The starting design was a 64-residue minibinder, built from strands and a helix, and its target was a DUF3768 domain-containing protein from Alphaproteobacteria. At the outset, the calculation could not say with confidence where the binder sat. Every structure and every effect on binding described here was computed, not measured in an experiment.

The target sequence: MTSREDVLVIRRLNDELRQKCRDGRVLITQGVLSLPQDLIRKVLTAIEAFDTFTPDNDPYGEHDFGSVKVDGTLVFWKIDYYDRTMEAGSPDPSDPDVTTRVLTIMLAEEY

The starting binder: SNILKFIVWYKGIVFDFDFDRDERTLTFVKSRPLIGKTPEIISEEESERAMQNYYRKLRELLGL

The first step made two mutations in the binder's helix, K57R and E60D, and predicted binding was essentially unchanged. Both preserved charge while altering the size of the side chain. Neither version of the binder had a reliable pose, and the start remained the running best.

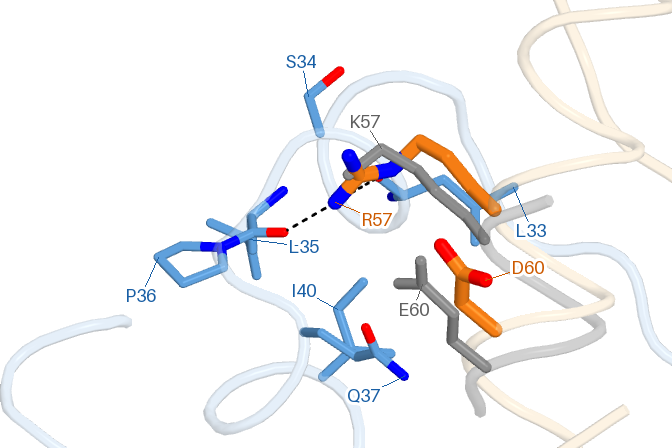
K57R and E60D near target L33, S34, Q37 and I40, with old side chains in gray, new ones in orange and target residues in blue. Each close-up shows one of several predicted models, with close polar atoms joined by dashes; the description keeps to bonds found in a majority of the models.

K57R alone also left predicted binding about where it was. Arginine offers more hydrogen-bond donors than lysine, but the binder's placement stayed uncertain, and the mutation was not kept.

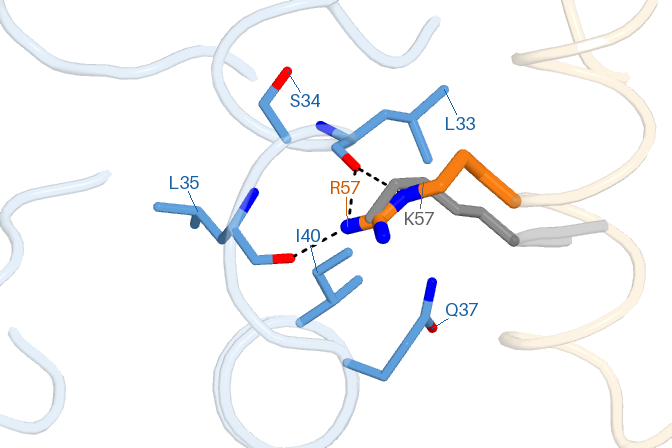
K57R with target L33, S34, Q37 and I40.

Further along the helix, L61E was disfavored by the calculation. It replaced a hydrophobic side chain with an acid, which is costly to bury. That may have been the reason, although there were no trustworthy contacts to check it against.

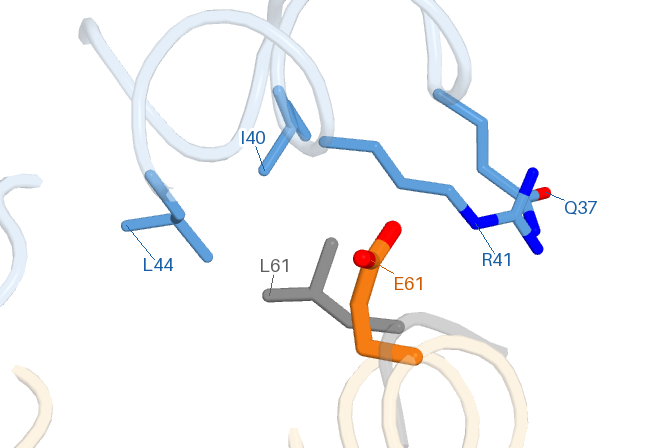
L61E with target Q37, I40, R41 and L44.

Another helix mutation, L58K, reduced predicted binding as well. Once more a leucine gave way to a charged residue. With the pose still unresolved, it was unclear whether the cost lay at the interface or within the binder's own fold.

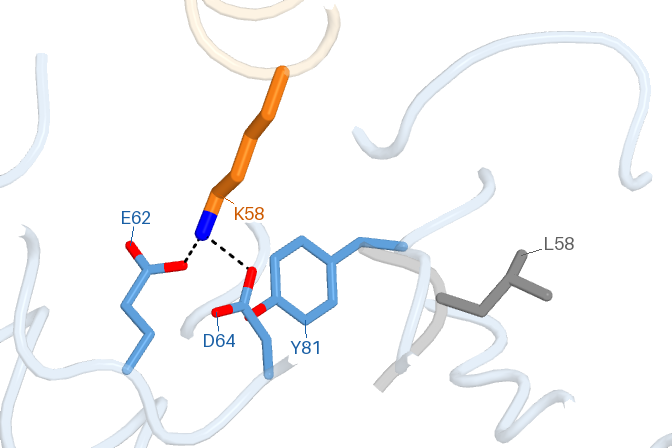
L58K with target E62, D64 and Y81, the old binder laid onto the new pose.

Pairing F6V, in the binder's first strand, with L61R in the helix reduced predicted binding. The result fit the idea that position 61 tolerated neither charge, but the loss of the aromatic ring at position 6 could also have contributed. No dependable pose emerged, and the start stayed the running best.

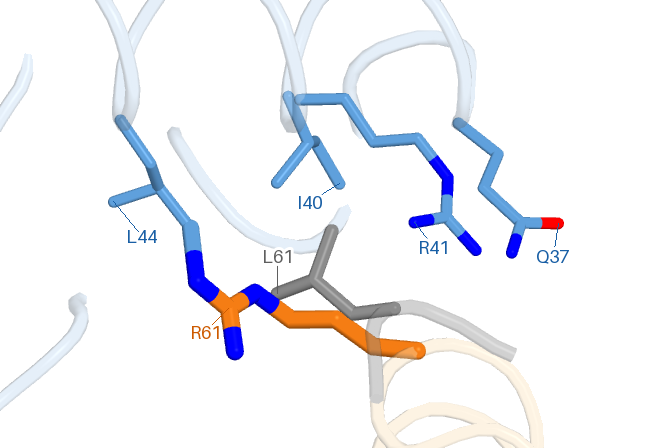
L61R with target Q37, I40, R41 and L44.

The next step combined W9E in the first strand with Y54I in the helix, and predicted binding improved greatly. The binder now had a defined placement. The backbone of its E9 hydrogen-bonded to target Q30, while its I54 rested against target L33, a natural pairing of aliphatic side chains. Removing bulky aromatics may have let the strand and helix settle onto the target, though neither mutation could be credited separately. This variant became the running best.

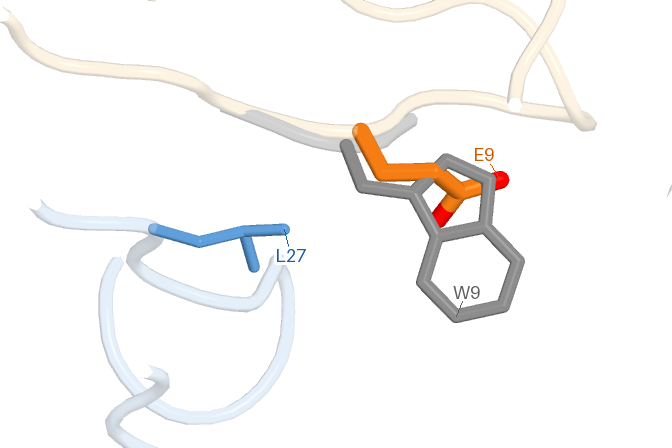
W9E with target L27.

On that background, K5I with I54H was strongly disfavored by the calculation. In the strand, binder I5 did what the lysine had done, lying against target R25 and pairing with the backbone of target V26. In the helix, binder H54 only grazed target Q30 and L33. The lost packing against L33 made the more polar histidine the likelier cause, but it was not tested alone. Both mutations were dropped.

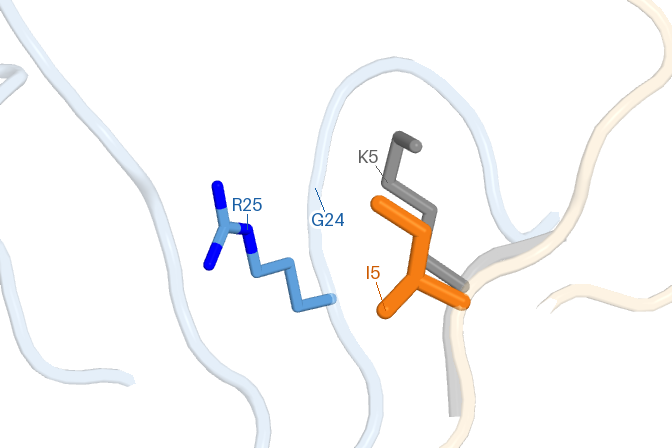
K5I with target G24 and R25.

Predicted binding was reduced by L61F. The binder's leucine had nestled against target I40 and L44, with its backbone hydrogen-bonded to target Q37 and R41. Phenylalanine kept the hydrophobic contacts and even reached target I28, but those hydrogen bonds disappeared. The larger ring probably shifted the end of the helix, and leucine was retained.

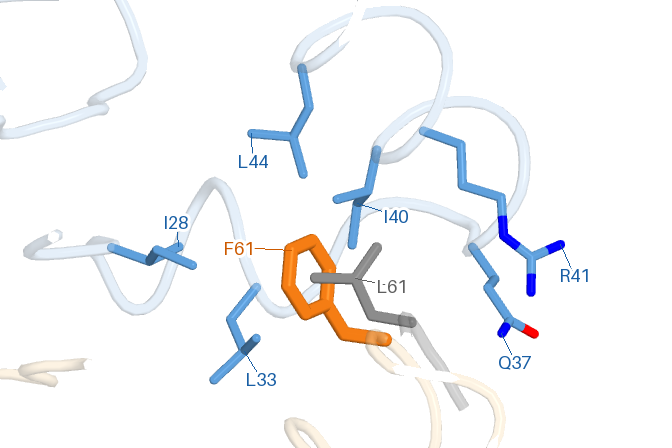
L61F with target I28, Q37, I40, R41 and L44.

L61Y reduced predicted binding sharply, and the binder could no longer be placed reliably. Tyrosine adds a hydroxyl to the ring just tried, so it plausibly combined an awkward shape with a polar group among hydrophobic neighbors.

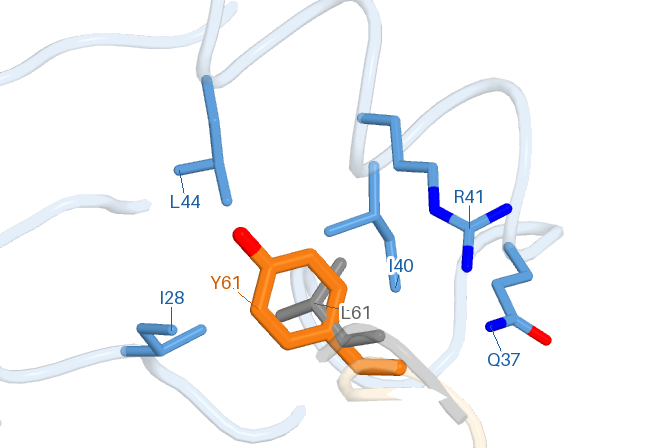
L61Y with target I28, Q37, I40, R41 and L44.

Next door in the helix, E60A made little difference to predicted binding. Alanine gave up the glutamate's packing against target Q37 but preserved the hydrogen bond from its backbone to target R41. The side chain at position 60 therefore seemed dispensable. The running best stayed as it was.

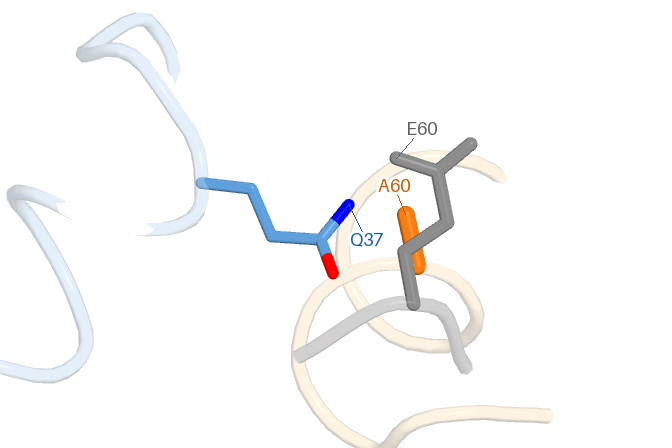
E60A with target Q37.

Back in the first strand, I7A was favored by the calculation. Isoleucine had touched target R25 and L27 while pairing, backbone to backbone, with target V26 and I28. Alanine kept that pairing and the L27 contact, and binder E9 now formed main-chain hydrogen bonds with target I28 and Q30. A smaller side chain may have let the two strands pair over a longer stretch. I7A joined the running best.

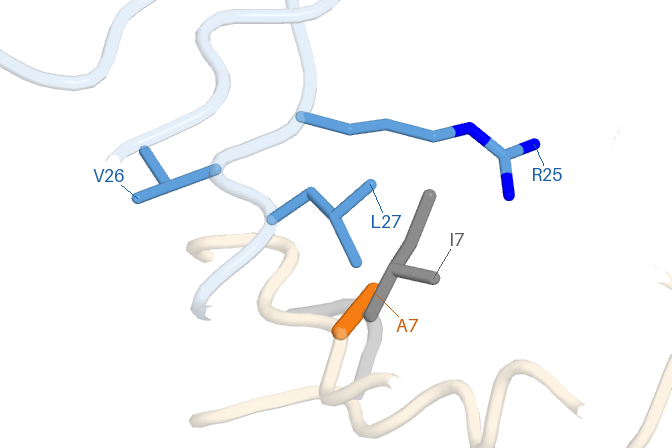
I7A with target R25, V26 and L27.

The neighboring mutation F6I improved predicted binding and was carried forward too. Phenylalanine had leaned on target V26, whereas isoleucine only brushed V26 and I28, so local packing did not explain the gain. Elsewhere, binder R21, in a loop, gained hydrogen bonds to the backbone of target K20 and C21, while binder D16 lost a salt bridge with target R25. A small repositioning of the binder may have been responsible.

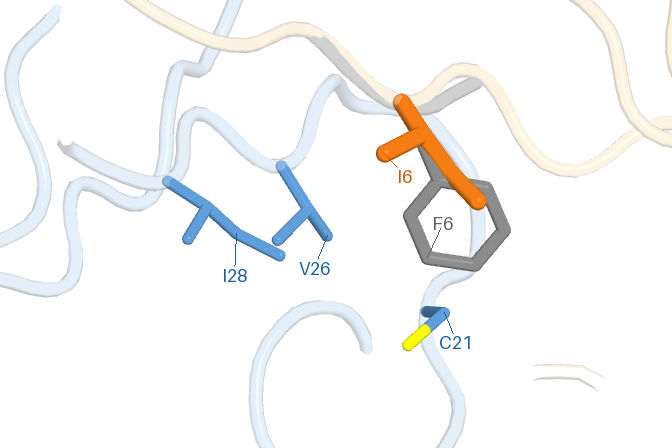
F6I with target C21, V26 and I28.

With A7W, predicted binding was about the same. Tryptophan maintained the strand pairing and spread beyond target L27 to R25, M86 and V102, but binder E60 and L61 lost contacts with target Q37. Gains at the strand may have been offset at the helix. Since this large residue was tolerated, size alone could not explain alanine's advantage over isoleucine. Alanine stayed.

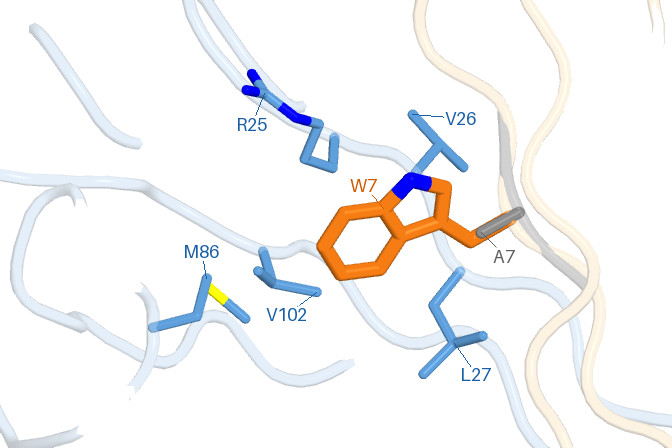
A7W with target R25, L27, M86 and V102.

The calculation favored V8A, also in the first strand. Valine had sat against target L33, while alanine made only glancing contact with target L27, I28 and L33. The adjacent binder E9, however, now packed against target T29 and hydrogen-bonded through its side chain to the backbone of target Q30. Trimming position 8 may have drawn this end of the strand closer, enough to outweigh E9's new proximity to the negatively charged target E110. This became the running best.

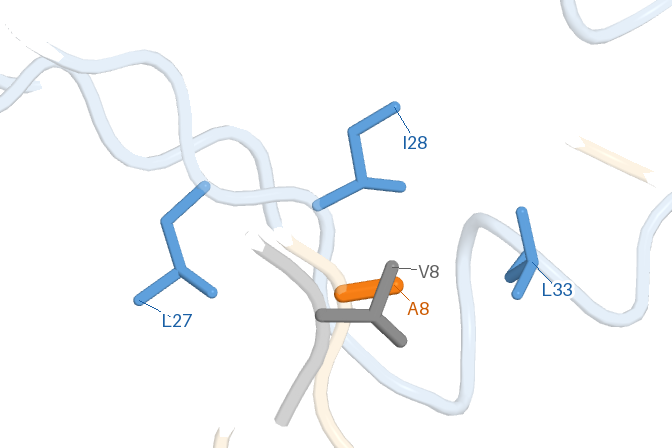
V8A with target L27, I28 and L33.

L61K brought a large reduction in predicted binding. Lysine still touched target I40, but it lost the leucine's packing against target Q37 and its backbone hydrogen bond to target R41. A positive charge was probably ill suited to a hydrophobic site beside an arginine. As with every earlier replacement at this helix position, leucine was kept.

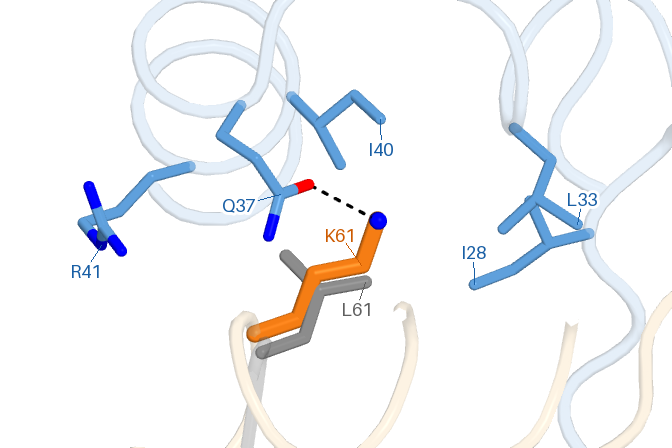
L61K with target I28, L33, Q37, I40 and R41.

The strand mutation E9Y was disfavored by the calculation. Tyrosine lay against target L27 and T29, but the backbone pairing with target I28 and Q30 was gone, as was the glutamate's side-chain hydrogen bond. Binder K11 also lost its bond to Q30. The ring apparently gained surface contact at the expense of strand pairing, and E9 was retained.

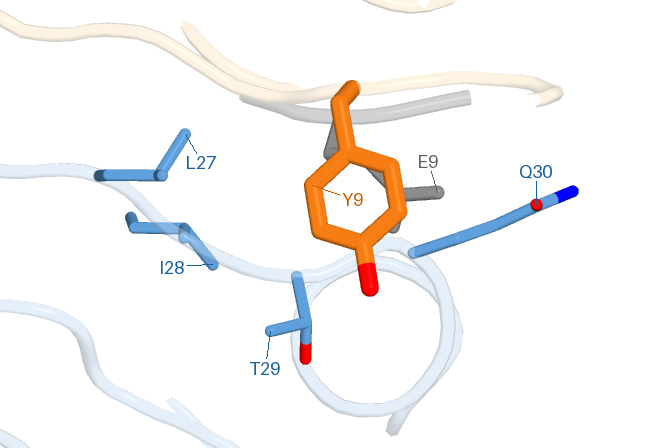
E9Y with target L27, I28, T29 and Q30.

Together, K5P in the strand and N53D in the helix left predicted binding roughly unchanged. Binder P5 kept the contact with target R25 and the backbone bond with target V26. Proline has no amide hydrogen, which suggests that this bond used its carbonyl. Removing the lysine's charge from beside R25 came with a restored salt bridge from binder D16, but binder K57 lost hydrogen bonds to target L33 and Q37. Position 53 had no consistent contact with the target in either form, and neither mutation was kept.

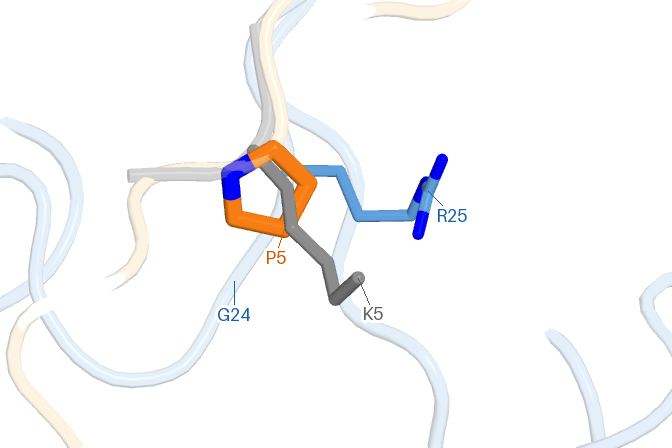
K5P with target G24 and R25.

The best design overall carried F6I, I7A, V8A, W9E and Y54I. Its predicted binding was far better than that of the start, and its interface was modelled with confidence.

Its sequence: SNILKIAAEYKGIVFDFDFDRDERTLTFVKSRPLIGKTPEIISEEESERAMQNIYRKLRELLGL

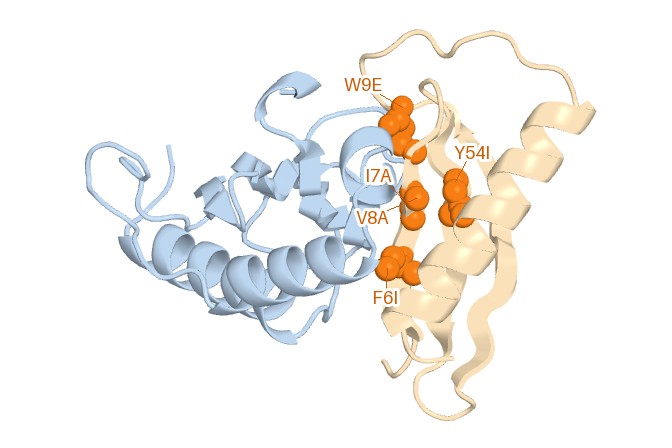
The final complex, with the target in pale blue, the binder in pale orange and the side chains that differ from the start as orange spheres.

For this target, the predictions favored a binder strand that pairs with the backbone of target V26, I28 and Q30, using binder positions 5, 7 and 9. Modest side chains suited that strand: isoleucine at 6 and alanine at 7 and 8, with tryptophan at 7 tolerated but no better. At position 9, glutamate, which could hydrogen-bond to the target backbone, was preferred to tyrosine. Around the strand, binder V14 covered target L27, R21 reached the backbone of target K20 and C21, and I35 met target Y82 and M86, though these positions were never varied.

The predictions also favored a helix presenting aliphatic side chains, with isoleucine at 54 against target L33 and leucine at 61 against target Q37 and I40, its backbone bonded to target R41. Position 60 was more forgiving. The changes to avoid were a charge or an aromatic ring at 61, lysine at 58, probably histidine at 54, and added bulk that comes at the cost of backbone pairing along the strand.